Q: The target is a DUF3077 domain-containing protein from Pseudomonas.

Target sequence: MDRYEPVNKSGITNAPTEELIKSMSQVAATLRSSFTLLLSAAVRLAEAGQDEEASGLVKLAKVIEDAEDTMRIHTKDASEGKIVKLNLH

Starting nanobody sequence: QVQLVESGGGLVQAGGSLRLSCAASERISSFWAMGWFRQAPGKEREFVAAIFGRRAVTDYADSVKGRFTISRDNNKNTISLQMNSLKPEDTAVYYCAADNKLDFSRRDEKYDHWGQGTQVTVSS

Predicted starting complex, target first:
């Protein structure tokens, strides 16, 4: 039976939780890149006179922004020890 | 009613710098986009820069990219435009604008709220 390690030797996180933090941070970064690309595409569509399509991308970008915010809140909570991943068998 | 008030305009020598500020009567975080437009005498109003969403993604007109920087300060409830390496063609009235309808915002007809403008004059 593996020992329960809720925090690392600094007292904040354990190794499974460190991997979770890394994974959530990577997802948040992907969402940030997607947000930026959607806005860039919306600008180009509006410049080409495709206002309805541009507006649709802006609305999608807002949804992506909300998803990134949620992920970064969870990442912060895990880094502060409020969320932990356990080594259970 | 939303009120936007620009400040920081004035007369400056070519190559100089100015910083414009725009204060809002509501929390600026409630706007999807805020930005700056400018209008030179005898010309149509043109897009300068905008800042979008809570992540502060920025967009700049090609004519100002690399020289101007838009920023947002949620604590002071302002947006700012740092204008460096100013040229005589930057001479214009600068307007602050805001959009809260989740619409595209390079086009001036998409902005719902406008300031009165501040004059920037760049002498050669």
């Amino acid at each position: 039976m593996d020992r329960y390690e809720p925090v690392n030797k600094s007292g904040i996180t354990n190794a499974p939780t460190e991997e979770l933090i890394k994974s959530m941070s990577q997802v948040a970064a992907t969402l940030r890149s997607s947000f930026t690309l959607l806005l860039s595409a919306a600008v180009r569509l509006a410049e080409a006179g495709q206002d309805e399509e541009a507006s649709g991308l802006v609305k999608l970008a807002k949804v992506i922004e909300d998803a990134e915010d949620t992920m970064r809140i969870h990442t912060k909570d895990a880094s502060e020890g409020k969320i932990v991943k356990l080594n259970l068998h | 009613q939303v009120q936007l008030v620009e400040s920081g305009g004035g007369l400056v020598q070519a190559g100089g710098s100015l910083r414009l500020s725009c204060a809002a009567s509501e929390r600026i975080s409630s706007f999807w986009a805020m930005g700056w437009f400018r209008q030179a005498p005898g010309k149509e109003r043109e897009f300068v820069a905008a800042i979008f969403g809570r992540r502060a993604v920025t967009d700049y007109a090609d004519s100002v990219k690399g020289r101007f920087t838009i920023s947002r300060d949620n604590n002071k409830n302002t947006i700012s435009l740092q204008m460096n390496s100013l040229k005589p063609e930057d001479t214009a009235v600068y307007y602050c604008a805001a959009d809260n309808k989740l619409d595209f915002s390079r086009r001036d007809e998409k902005y719902d709220h406008w300031g009165q403008g501040t004059q920037v004059t760049v002498s050669s």

A: The structures are computer models, so every effect on binding described here is a prediction.

Q: With residues numbered sequentially along each chain, the first trial is G53K+R55K+V57Y, in the binder's CDR2. How does it fare?

A: It is inferior to the starting design by the score. Originally, G53 grazes the target's E65, R55 forms salt bridges with its E68 and D69, and V57 rests against its F35 and L39. The variant cannot be placed reliably, so its contacts are unknown and no single substitution can be blamed.

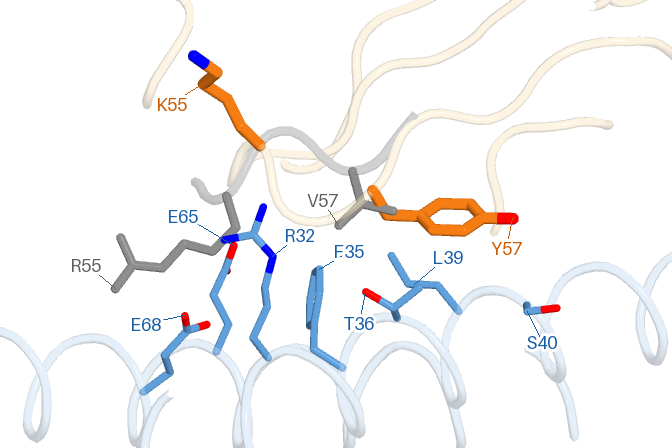
R55K and V57Y overlaid on the earlier pose near the target's F35, L39 and E68, with old side chains gray, new ones orange and target residues blue. The close-ups each come from a single predicted structure, whose polar contacts are dashed; the discussion ignores those that don't recur across predictions.

Q: What about F52I+R106W+R107G?

A: By the score, this is inferior to the start, and its binding position is uncertain. F52 only brushes the target's L39, but the CDR3 arginines R106 and R107 pair with its E47 and D51. Neither tryptophan nor glycine can form those salt bridges, which may explain the decline.

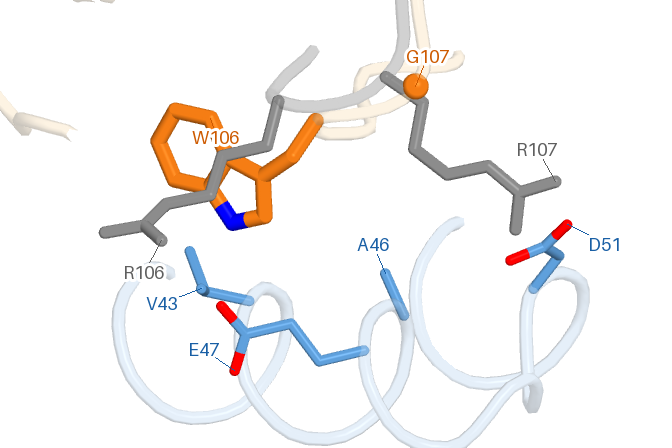
R106W and R107G beside the target's E47 and D51.

Q: And F52W+L102Q?

A: The starting design remains superior by the score. Binder L102 lies against the target's K62, whose long hydrocarbon stem can accommodate a leucine. Glutamine is more polar, and tryptophan adds bulk at 52, but without a dependable model either could be responsible.

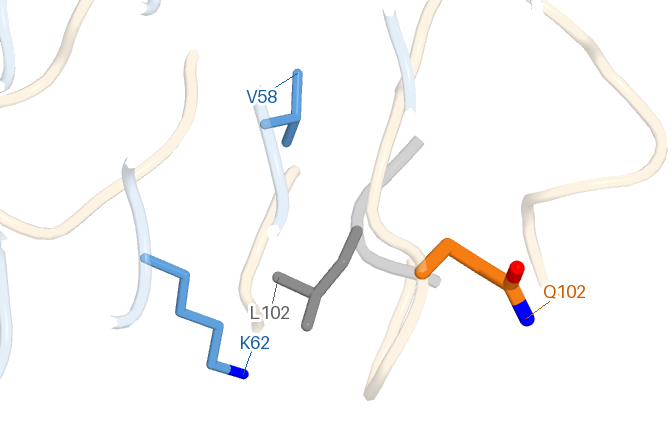
L102Q near the target's V58 and K62.

Q: How does F52S+L102A compare?

A: It comes out inferior by the score, with no trustworthy placement. Both side chains shrink, plausibly leaving less nonpolar surface to meet the target's L39 and K62.

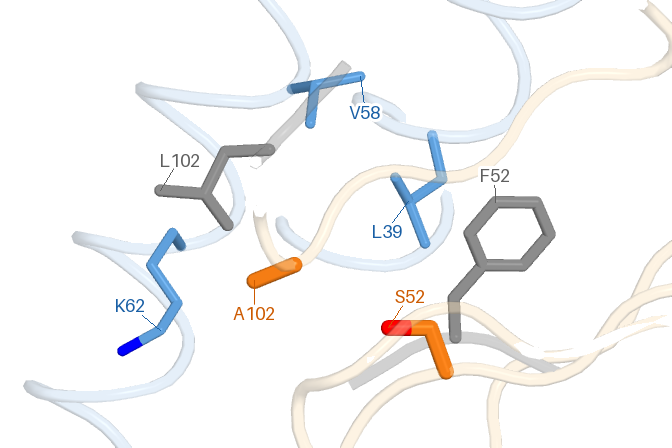
L102A and F52S overlaid on the earlier pose, with the target's L39, V58 and K62.

Q: What does R106F do alone?

A: It makes the design inferior by the score, so the start is kept. The complex is again uncertain, but here one substitution is responsible. Phenylalanine cannot replace the salt bridge to the target's E47, suggesting that this acidic spot prefers a positive partner.

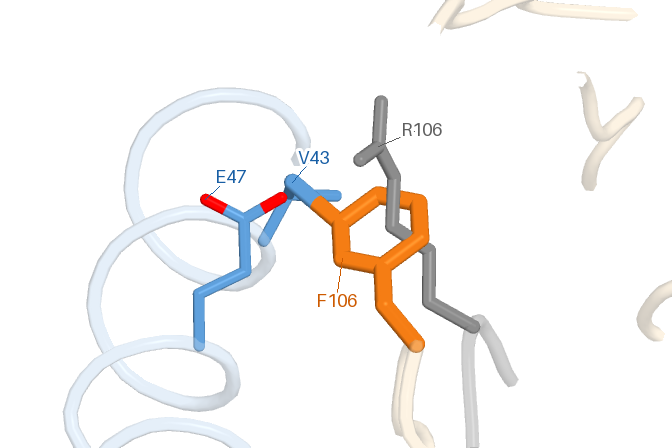
R106F next to the target's V43 and E47.

Q: Next is G53R+R54Y+D103F.

A: That combination is inferior to the start by the score and yields no reliable arrangement. Binder G53 and D103 make only glancing contact, whereas R54 forms salt bridges with the target's E65, D66 and D69. Losing that charge could be costly, as could the added bulk at 53 and 103.

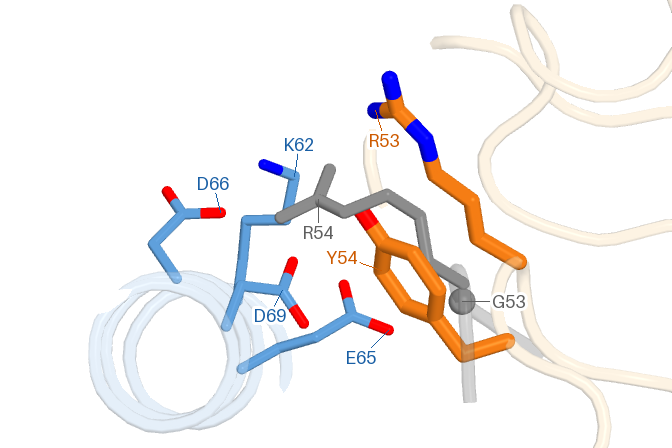
R54Y and G53R overlaid on the earlier pose, near the target's K62, E65, D66 and D69.

Q: What happens with V57F?

A: It is superior by the score and becomes the best design so far. Valine meets the target's F35 and L39, while phenylalanine stretches along the helix over T36, L39, S40 and V43. Binder R55 also settles against the target's E65. The larger ring probably covers this mostly nonpolar surface more fully.

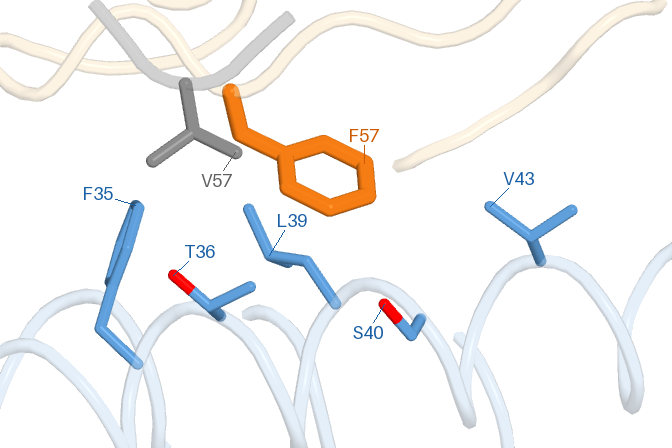
V57F with the target's F35, T36, L39, S40 and V43.

Q: On that background, what about D103G+F104Y+K110Y in CDR3?

A: The score rates it superior, and all three substitutions carry forward. Y110 reaches the target's D51, where lysine had no lasting contact. Position 103 stays peripheral, and Y104 touches the target's V43, A46 and V58 more lightly than phenylalanine did.

Binder L102 moves from the target's K62 to D51 and gains a backbone hydrogen bond to S55, while binder F52 closes onto the target's L39. The loop may simply sit better, though no one substitution can be credited.

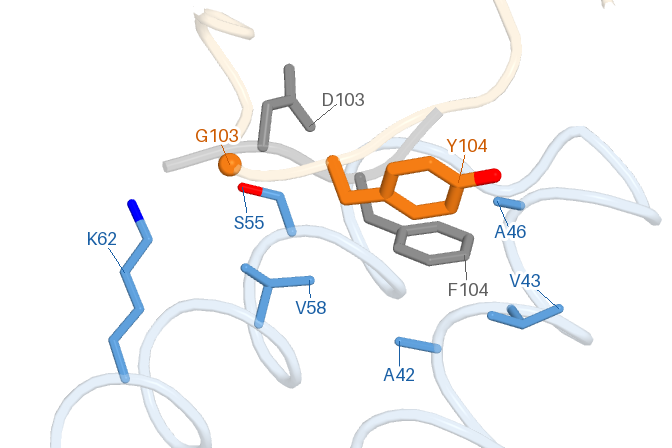
F104Y and D103G near the target's V43, A46, S55 and V58.

Q: How about A33V+A56G+N100R?

A: This is superior by the score and takes over as the best design so far. None of these positions has a persistent target contact, before or after. Elsewhere, binder L102 now leans on the target's K59 and K62, and Y104 gains a backbone hydrogen bond to its S55. However, binder W32 loses the target's F35, and R54 loses its salt bridge to D66 and backbone hydrogen bond to E65. The benefit may come indirectly from loop shape.

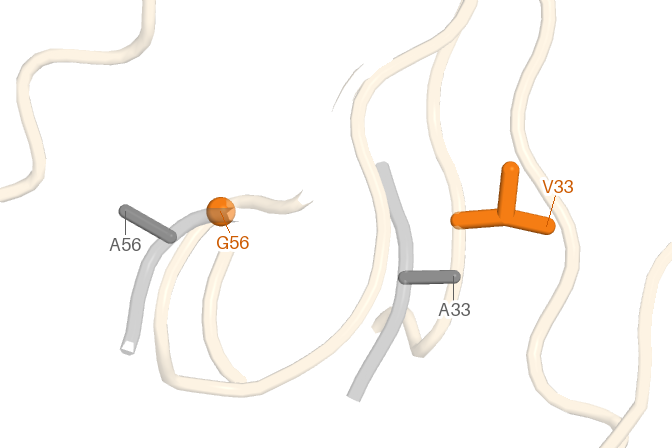
A33V and A56G, with no target residue close enough to be drawn.

Q: What follows from F57L+Y104V?

A: The result is far inferior by the score. Binder F57 spans the target's L39, S40 and V43, while leucine reaches T36 and L39. Y104 contacts the target's A46 and makes a backbone hydrogen bond to S55; valine lies against A42, V43 and V58 without that bond. Binder R106 gains a salt bridge to the target's E47, but this apparently cannot offset replacing both rings.

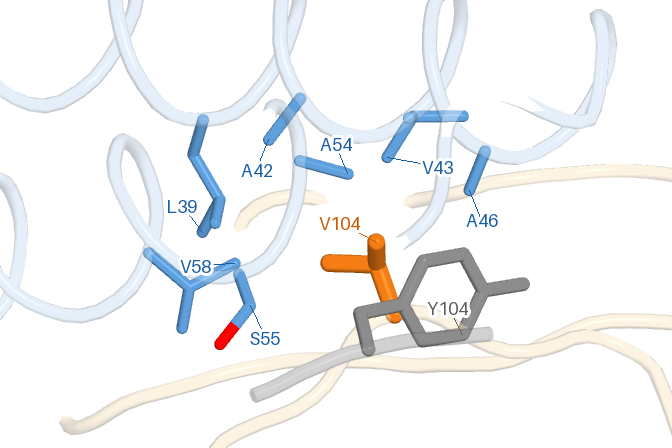
Y104V among the target's A42, V43, A46, S55 and V58.

Q: And D99I+D108E?

A: By the score it is superior, making it the best design so far. Neither CDR3 position contacts the target consistently in either form. Binder W32, however, gains contact with the target's F35, L39 and A61, while R55 loses a salt bridge to E65 and F57 leaves V43. A better-seated tryptophan could account for the gain.

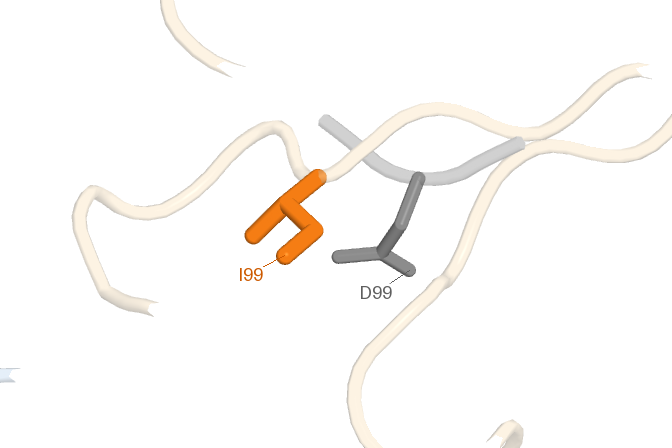
D99I, with no target residue near enough to be shown.

Q: What is the effect of D59I, in CDR2?

A: It leaves the design far inferior by the score. Both aspartate and isoleucine touch the target's V43, and isoleucine would seem the more natural partner, so that contact does not explain the result. Binder F52 loses the target's V43 and V58, and F57 loses T36. Aspartate may help hold these neighboring rings in place.

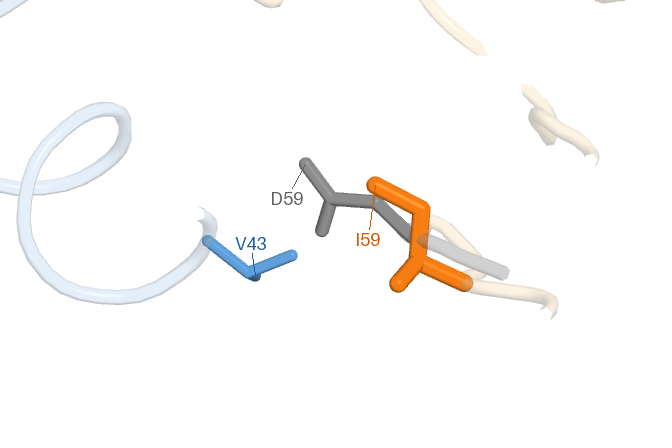
D59I beside the target's V43.

Q: How does W32N+L102R+R107K do?

A: The best design so far is superior to it by a wide margin in the score. W32, in the binder's CDR1, nestles among the target's F35, L39, V58, A61 and K62 and hydrogen-bonds to E65; asparagine merely skims K62. L102 covers the target's V58, K59 and K62, but arginine hardly reaches K59 and brings positive charge toward lysines. K107 keeps the salt bridge to the target's D51, so the lost packing at 32 and 102 is the likelier cause.

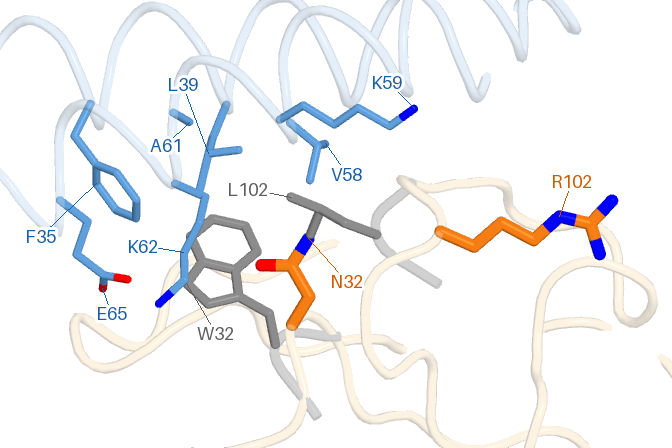
W32N and L102R near the target's F35, L39, V58, K59, K62 and E65.

Q: What about D59L+G103M?

A: This pair is far inferior by the score. Leucine keeps the contact with the target's V43, and methionine only grazes its V58. Binder W32 loses the target's L39 and A61 and its hydrogen bond to E65. The outcome echoes D59I, though methionine may contribute too.

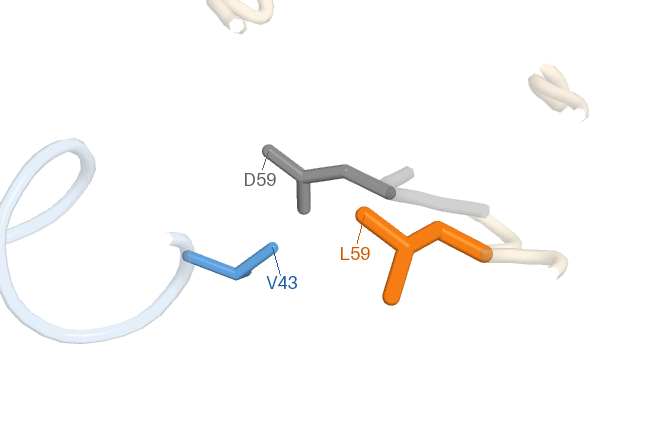
D59L next to the target's V43.

Q: And S30D+L102P+G103R?

A: The score marks it inferior. Binder position 30 stays off the interface, and arginine at 103 touches as lightly as glycine. Proline keeps the target's K62 but gives up V58 and K59, and binder W32 loses the same contacts as in the previous trial. Reduced packing around this helix is a plausible explanation.

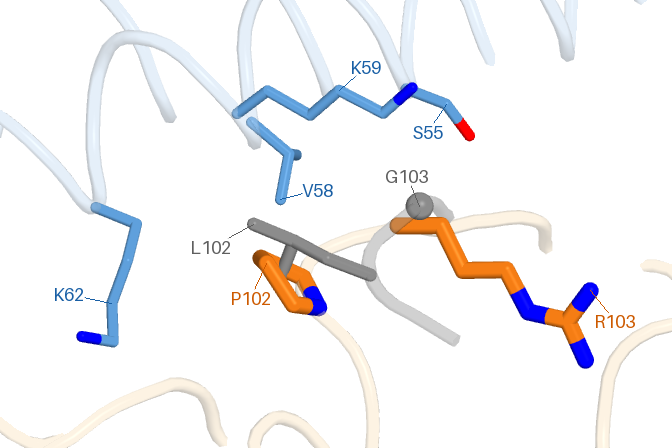
L102P and G103R with the target's S55, V58, K59 and K62.

Q: What comes of F52W+L102F+Y110F?

A: A far inferior design by the score, with no dependable placement. Before the change, binder F52 fits against the target's L39, V43 and V58, L102 against its V58, K59 and K62, and Y110 just brushes its S55. Larger side chains at 52 and 102 might crowd the site, but the model cannot confirm that.

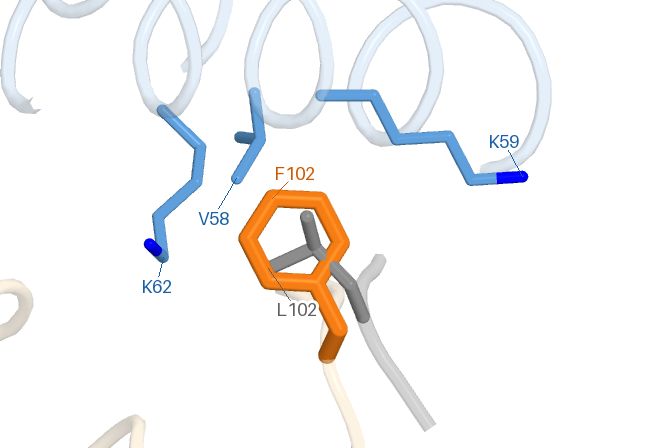
L102F by the target's V58, K59 and K62.

Q: How does G53D+D59N+R107L turn out?

A: It proves far inferior by the score, and its contacts cannot be read reliably. G53D puts negative charge near the target's E65, D59N neutralizes the aspartate beside its V43, and R107L removes the partner of its D51. Any of these could hurt.

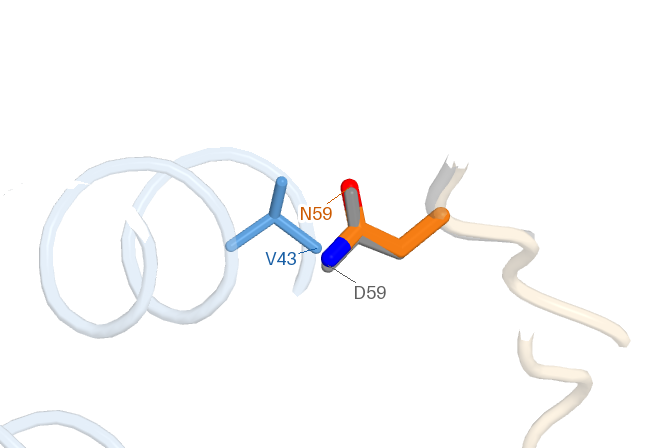
D59N overlaid on the earlier pose, beside the target's V43.

Q: What about R55W+G103F+Y110S?

A: By the score, it is far inferior. Tryptophan lies against the target's R32, E65 and E68 and hydrogen-bonds to E68, but lacks arginine's salt bridges to E68 and D69. F103 presses against the target's S55, which S110 no longer reaches. Binder W32 also loses the target's F35, L39 and A61. The lost charge pairing and tryptophan packing may both matter.

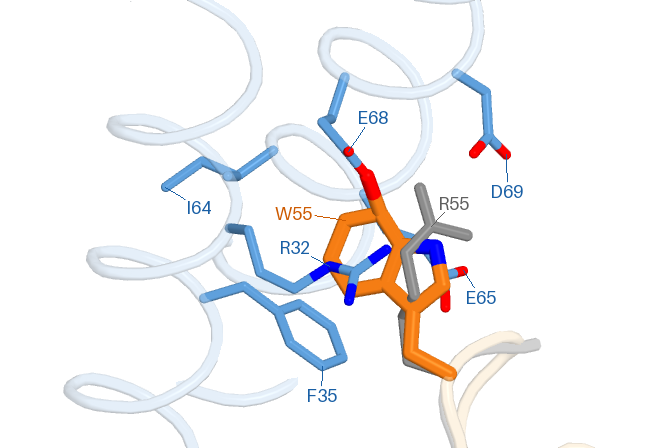
R55W among the target's R32, E65, E68 and D69.

Q: Which design is best overall?

A: The one carrying A33V+A56G+V57F+D99I+N100R+D103G+F104Y+D108E+K110Y. It is far superior to the start by the score, and its interface is predicted with confidence.

Final sequence: QVQLVESGGGLVQAGGSLRLSCAASERISSFWVMGWFRQAPGKEREFVAAIFGRRGFTDYADSVKGRFTISRDNNKNTISLQMNSLKPEDTAVYYCAAIRKLGYSRREEYYDHWGQGTQVTVSS

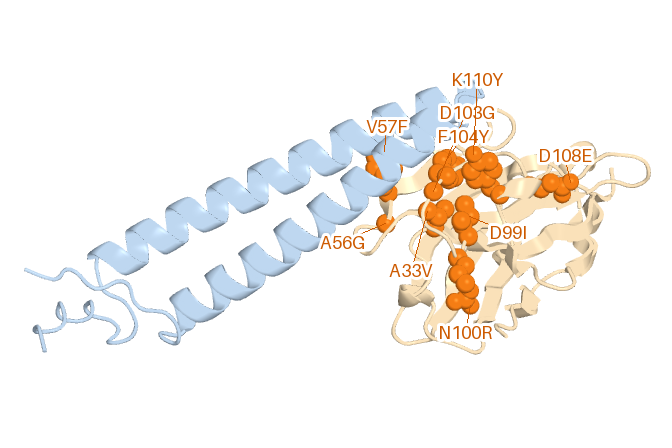
The whole final complex, with the target pale blue, the binder pale orange and side chains that differ from the start as orange spheres.

Q: What does this target want from a binder?

A: The predictions favor aromatic and nonpolar side chains across its helices. Binder W32 covers the target's F35, L39, V58, A61 and K62, F52 meets L39, V43 and V58, and F57 spans F35, T36, L39 and S40. Binder L102 suits the target's V58 and the stems of K59 and K62, while Y104 meets A46 and V58 and makes a backbone hydrogen bond to S55.

They also favor positive side chains at the acidic flanks: binder R54 against the target's E65, D66 and D69, R55 against E68 and D69, R106 beside E47, and R107 paired with D51.

The models argue against hydrophobic replacements for binder D59 or R106. With less certainty, because those substitutions came in groups, they also discourage shrinking the rings at 32, 57 and 104, replacing F52 or L102, enlarging G53 or G103, and removing the other interface arginines' charge.